# Substitutions in a minibinder against TnpB

## The starting design

The design is a 72-residue minibinder aimed at the IS66 family insertion sequence element accessory protein TnpB from Parabacteroides distasonis.

Target sequence: MFSLNESLVYYLYPRYITAGKGIECLYELIRSQMGADPLNGDVYLFFNKKRDLVKILHWDTDGFILDFQRFDTTV

Starting binder sequence: QKSRNERLLERIRAAFDTSVDIPPPVKVEAESNGAIVIKINLDGDQRGDKSREVIRTIIRTARRALDAARRA

Predicted starting complex, target first:
Amino acid sequence: MFSLNESLVYYLYPRYITAGKGIECLYELIRSQMGADPLNGDVYLFFNKKRDLVKILHWDTDGFILDFQRFDTTV
Amino acid sequence: QKSRNERLLERIRAAFDTSVDIPPPVKVEAESNGAIVIKINLDGDQRGDKSREVIRTIIRTARRALDAARRA
Repeated sequence: MFSLNESLVYYLYPRYITAGKGIECLYELIRSQMGADPLNGDVYLFFNKKRDLVKILHWDTDGFILDFQRFDTTV
Repeated sequence: QKSRNERLLERIRAAFDTSVDIPPPVKVEAESNGAIVIKINLDGDQRGDKSREVIRTIIRTARRALDAARRA
């Protein structure tokens, strides 16, 4: 008798963000422009204009995790 | 604005249709506020390296779709 509530939901912010946006700015973007609750544990993706950097924000138990990933677009 | 989000939505759906790294079903929806929602189901023991692999695949796929929409 196991409940399968483990769905992963990823939100993609459709506009680019500028460098320097931290957790507080991204939190407000999620609430005000995406209509979502960032405390729900879902994953939120934000790309810069060149799309060589993504910021990944999610709530984990008692805190936000903000992760960064950089891509090489020219190899 | 809605048409831009619809083009992005279509490209993301197409990119996930060709992905073999993410188990179906993958649902991609556009919210009226412009957000794109990607829903996946991970079965079993997906919390370790597989979770990171799936996240990286989602990010790479979304990035490719954004690039394609911008160039079009």

All structures are modeled, and every statement about binding is a prediction drawn from them, not a measurement. Residues belong to the binder unless assigned to the target.

The binder's second strand pairs with a target strand, with Ile36, Ile38 and Ile40 making backbone hydrogen bonds to target Leu12, Tyr10 and Leu8. The second helix covers a hydrophobic patch, where Ile59 meets target Leu45, Phe47, Val54, Ile56 and Phe71, and ends near target Lys49 and Arg51. The first helix touches target Pro14.

Each variant is compared with the reference, the best design so far, and its substitutions carry forward only if it becomes the new reference.

## Isoleucine 38 to valine, isoleucine 58 to tyrosine

This variant ranks lower. Both isoleucines engage target Tyr10, Ile38 through its backbone and Ile58 by packing. Tyrosine may crowd that junction of strand and helix, but the variant has no reliable pose to check.

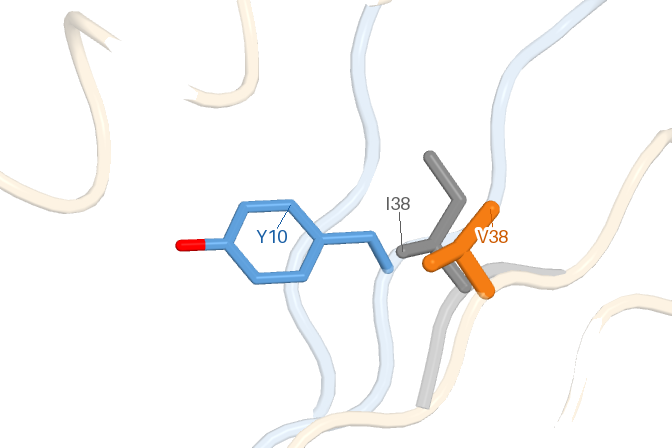
Isoleucine 38 to valine beside target Tyr10, with old side chains gray, new ones orange and target residues blue. Here and below, any dashes link polar atoms that lie close in one sampled model; a bond that most other predictions lack is treated as absent in the text.

## Alanine 35 to glutamine, leucine 42 to alanine, isoleucine 55 to valine, leucine 66 to arginine

The calculation disfavors this set. The original residues touch target Met34, Leu8, Tyr10 and Phe47, respectively. Placement becomes uncertain, perhaps because two hydrophobic side chains shrink while Arg66 brings positive charge toward target Arg51.

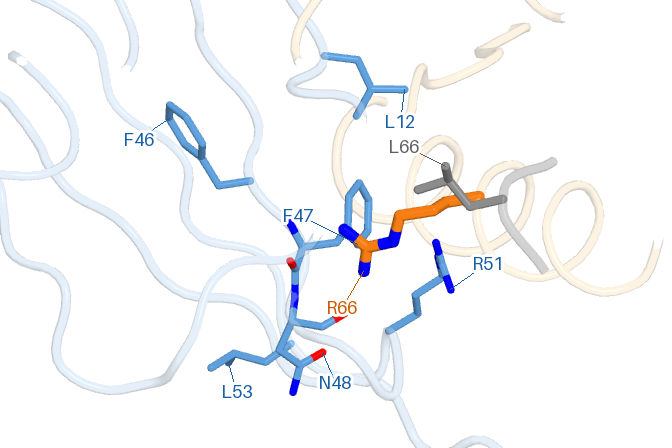
Leucine 66 to arginine near target Phe47 and Arg51, overlaid on the earlier pose.

## Lysine 39 to arginine, arginine 63 to asparagine

These substitutions are predicted to impair binding. Lys39 rests on target Val9, while Arg63 lies against target Phe47 and Phe71 and hydrogen-bonds to the backbone of target Arg51. Asparagine may lack that reach, although no dependable pose emerges.

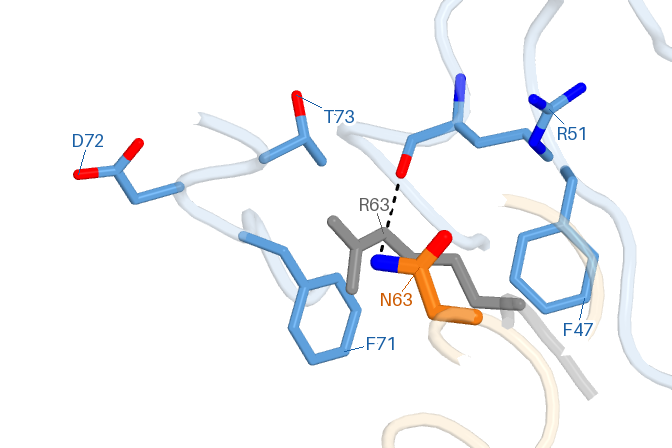
Arginine 63 to asparagine with target Phe47, Arg51 and Phe71.

## Isoleucine 38 to histidine, alanine 62 to arginine

The pair is computed to be unfavorable, and the binder is not placed with confidence. Histidine may suit the paired strand less well, and arginine may be too large where Ala62 meets target Phe47.

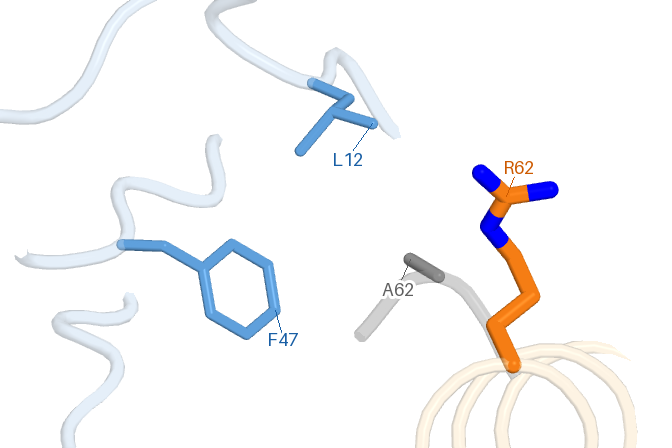
Alanine 62 to arginine near target Leu12 and Phe47, overlaid on the earlier pose.

## Arginine 70 to lysine

The ranking is essentially unchanged. Arg70 hydrogen-bonds to the backbone of target Lys49 but sits among like charges. Lysine stays positive and only grazes that residue, suggesting the bond contributes little overall.

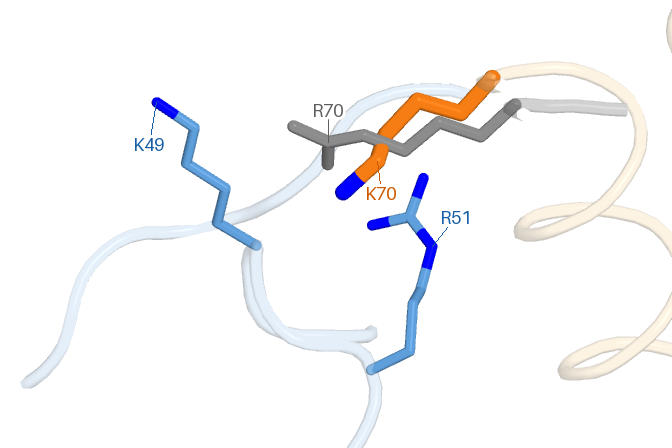
Arginine 70 to lysine with target Lys49 and Arg51.

## Glutamine 1 to tyrosine, glycine 34 to leucine, isoleucine 36 to glutamate, aspartate 67 to glutamate

This combination ranks lower. Gln1 and Gly34 are peripheral, Asp67 touches target Arg51, and Ile36 pairs with target Leu12. Glutamate might weaken that strand, but the unresolved pose leaves the cause open.

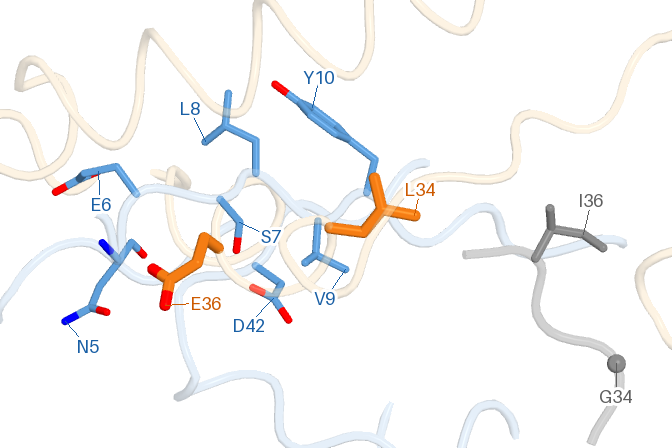
Isoleucine 36 to glutamate and glycine 34 to leucine, overlaid on the earlier pose, with target Asn5 through Tyr10.

## Isoleucine 36 to arginine, valine 37 to aspartate

The calculation disfavors the pair and finds no convincing placement. Ile36 and Val37 lie along target Leu12 and Tyr11, and charged residues probably sustain this pairing less well than branched hydrophobic ones.

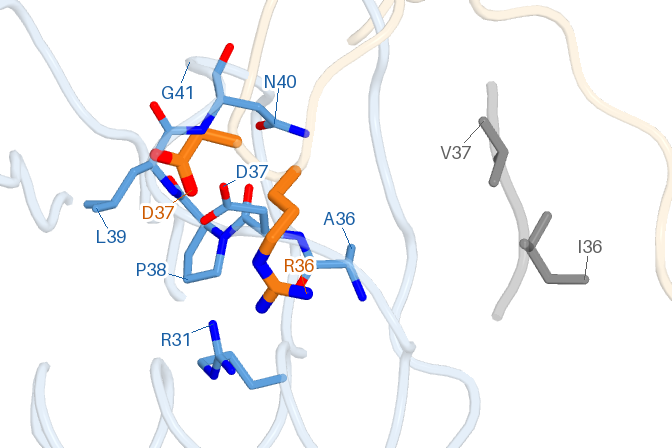
Isoleucine 36 to arginine and valine 37 to aspartate, overlaid on the earlier pose, with target Arg31 and Ala36 through Gly41.

## Arginine 63 to lysine, aspartate 67 to phenylalanine

Predicted binding is impaired. Both original residues contact target Arg51. Lysine lacks arginine's flat hydrogen-bonding tip and phenylalanine adds bulk, but the pose is too uncertain to separate their effects.

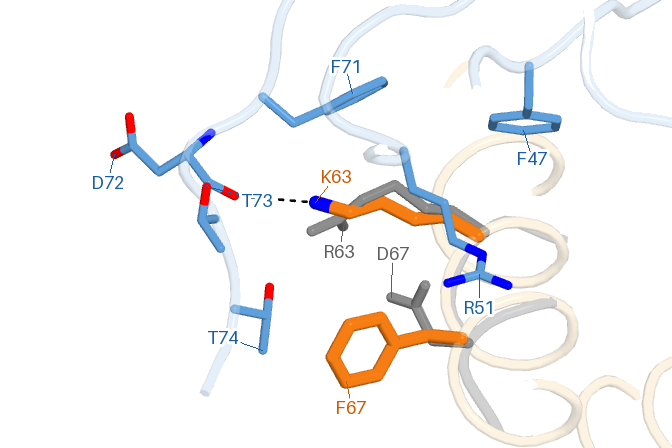
Arginine 63 to lysine and aspartate 67 to phenylalanine with target Phe47, Arg51 and Phe71.

## Valine 54 to isoleucine, arginine 70 to aspartate

This variant ranks higher and becomes the reference. Asp70 trades the backbone bond and like-charge neighbors for a salt bridge with target Arg51, while Ile54 just reaches target Tyr10. Charge reversal is a plausible explanation, though it is not tested alone.

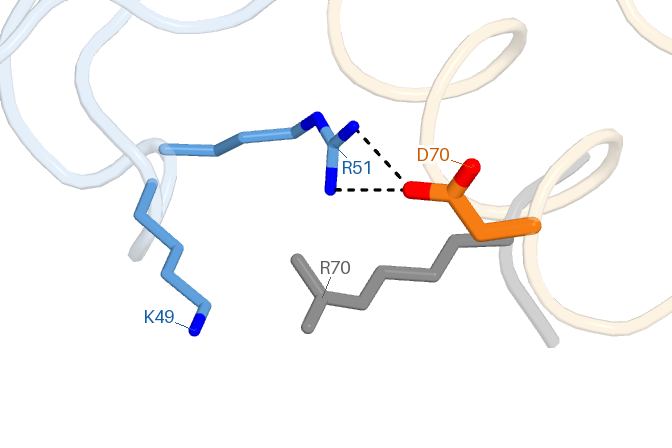
Arginine 70 to aspartate with target Lys49 and Arg51.

## Glycine 34 to alanine, alanine 35 to proline, isoleucine 59 to aspartate, alanine 62 to leucine

The set is computed to be strongly unfavorable, with no trustworthy pose. Aspartate would bury a charge in the hydrophobic patch under Ile59. Proline could also distort the strand beside target Met34, and leucine could crowd target Leu12 and Phe47.

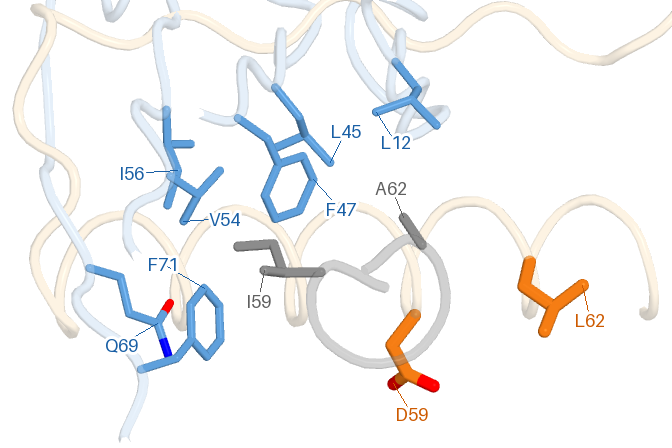
Isoleucine 59 to aspartate and alanine 62 to leucine near target Leu45, Phe47 and Ile56, overlaid on the earlier pose.

## Asparagine 41 to threonine, leucine 42 to isoleucine

These substitutions are predicted to improve binding and enter the reference. Leu42 only packs against target Leu8, whereas Ile42 pairs with its backbone and also reaches target Tyr10. Position 41 remains a light contact. The binder shifts, and Asn33 leaves target Met34. Both new residues are beta-branched, which may help extend the strand pairing.

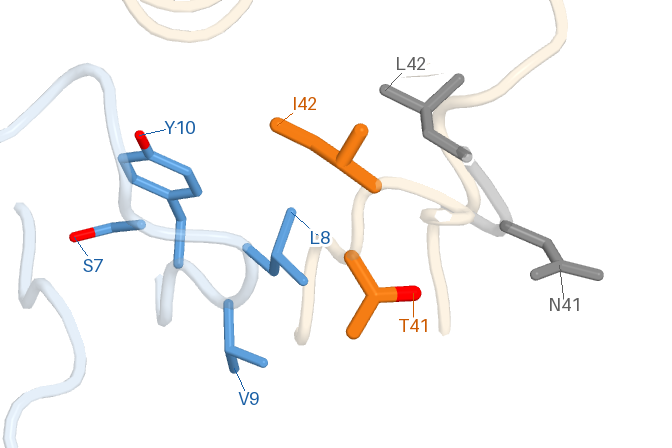
Leucine 42 to isoleucine and asparagine 41 to threonine beside target Ser7 through Tyr10, with the old binder overlaid on the new pose.

## Arginine 63 to glutamate, leucine 66 to tyrosine

This variant ranks far lower, and the binder moves. Glu63 keeps little of arginine's packing on target Phe47, Arg51 and Phe71. Tyr66 retains target Phe47 and bonds to the backbone of target Tyr13, but loses target Leu12, Pro14 and Arg51. The lost packing probably outweighs the new bond.

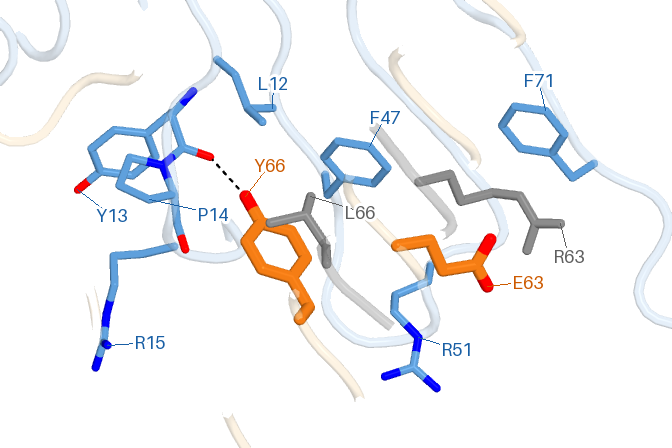
Leucine 66 to tyrosine and arginine 63 to glutamate with target Tyr13, Phe47 and Arg51.

## Arginine 4 to tyrosine, isoleucine 40 to valine, isoleucine 55 to arginine, aspartate 67 to arginine

The calculation favors this set, making it the reference. Tyr4 packs against target Pro14 and Arg15 and bonds to the proline's backbone, where arginine has no steady contact. Arg55 preserves packing on target Tyr10, adding target Ile56 and a salt bridge to target Asp67. The pose shifts, with position 40 switching its backbone partner from target Tyr10 to Leu8, and Arg67 lies against target Arg51 despite their like charges. No single substitution can be credited.

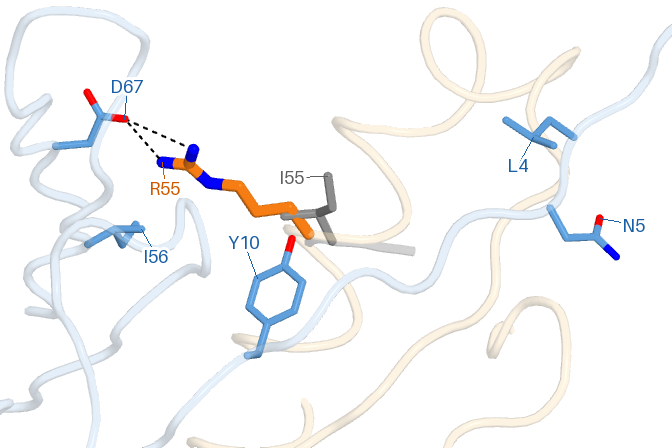
Isoleucine 55 to arginine with target Tyr10, Ile56 and Asp67.

## Arginine 47 to lysine, alanine 62 to serine

The pair is computed to be roughly neutral and is not kept. Lysine preserves the salt bridge to target Glu6. Ala62 brushes target Leu12, while Ser62 meets target Phe47. Retaining both the charge and the small size may explain the tolerance.

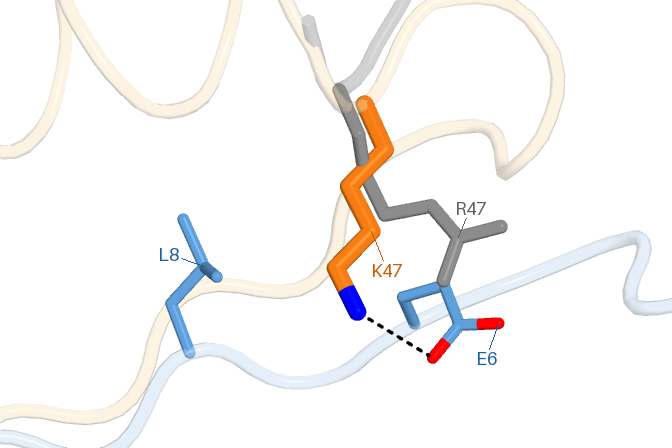
Arginine 47 to lysine with target Glu6 and Leu8.

## Isoleucine 58 to valine

Valine ranks higher and joins the reference. Both side chains pack against target Tyr10, so the local contact does not explain the gain. The smaller residue may let its neighbors settle: Ile54 now reaches target Leu8 and Asn33 bonds to the backbone of target Met34, although Tyr4 loses packing on target Pro14.

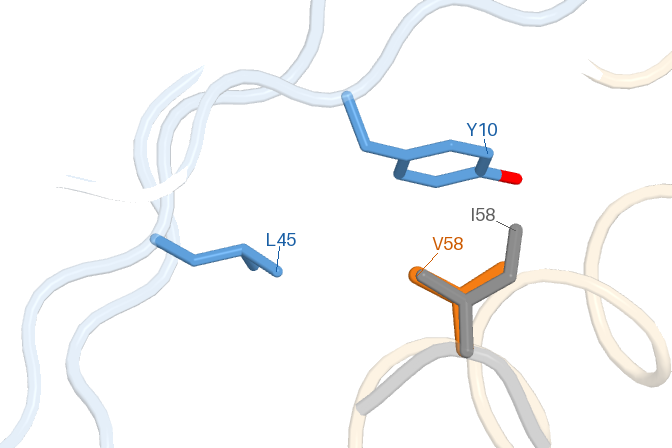
Isoleucine 58 to valine with target Tyr10 and Leu45.

## Leucine 8 to phenylalanine, lysine 39 to arginine, valine 40 to threonine, isoleucine 42 to threonine

This combination is disfavored by the calculation. Phe8 adds contact with target Leu12, Arg39 stays on target Val9, and the threonines keep the pairing while adding bonds to the backbones of target Leu8 and Glu6. Those bonds may not repay the reduced hydrophobicity, and Ile36 also loses packing on target Leu12.

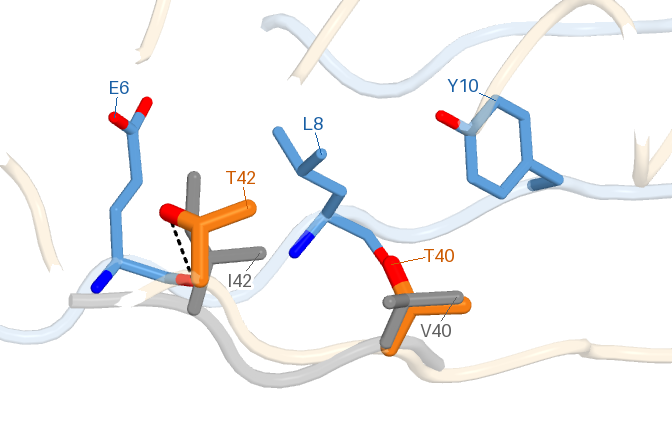
Isoleucine 42 to threonine and valine 40 to threonine with target Glu6, Leu8 and Tyr10.

## Asparagine 33 to leucine, lysine 39 to isoleucine, threonine 41 to histidine, arginine 55 to tyrosine

The variant is predicted to impair binding. Leu33 gives up the bond to target Met34, and Ile39 only skims target Val9. Tyr55 keeps target Ile56 but loses target Tyr10 and the salt bridge to target Asp67. A new hydrogen bond from His41 to target Ser7 apparently cannot compensate.

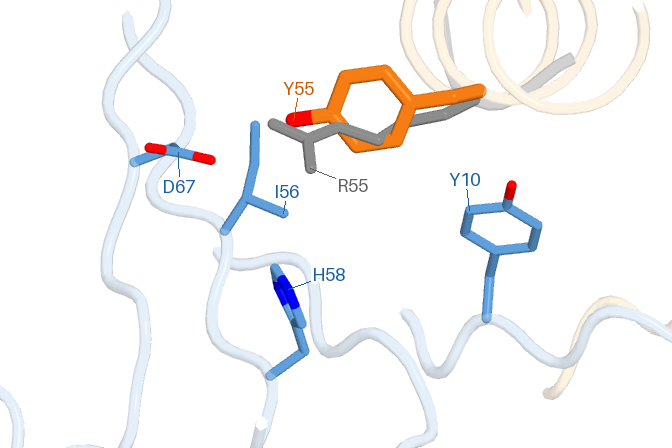
Arginine 55 to tyrosine with target Tyr10, Ile56 and Asp67.

## The final design

The best design is the reference that gains valine 58. It also carries Tyr4, Val40, Thr41, Ile42, Ile54, Arg55, Arg67 and Asp70, and ranks far above the start, with a confidently predicted interface.

Final binder sequence: QKSYNERLLERIRAAFDTSVDIPPPVKVEAESNGAIVIKVTIDGDQRGDKSREIRRTVIRTARRALRAADRA

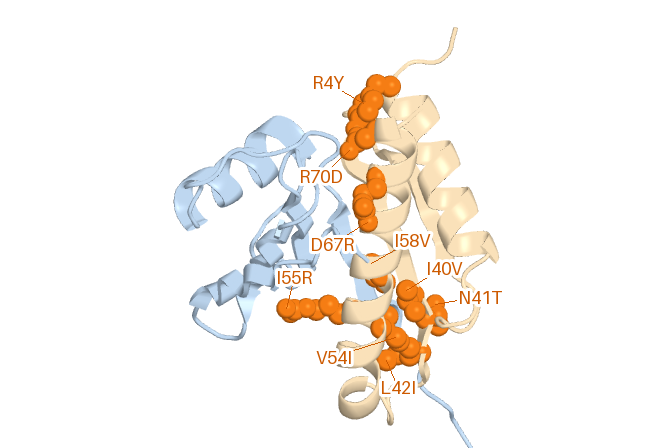
The final complex, target pale blue and binder pale orange, with side chains that differ from the start as orange spheres.

## What the target wants

The predictions favor a strand with branched hydrophobic residues at 36, 38, 40 and 42, pairing with target Leu12, Tyr10, Leu8 and Glu6. On the second helix, they favor Ile54 and compact Val58 against target Tyr10, Ile59 in the hydrophobic patch, a small residue at 62, and Arg63 and Leu66 over target Phe47.

Around this core, the favored design matches charges: Arg47 (or lysine) with target Glu6, Arg55 with target Asp67, and Asp70 with target Arg51. Tyr4 and Asn33 add hydrogen bonds to the target backbone.

The calculations argue against polar or charged replacements for the strand's hydrophobic residues, charge at 59, bulk at 58 or 62, and replacing Arg63 or Leu66. Most of this evidence comes from combined substitutions, so the preferences at individual positions remain inferences.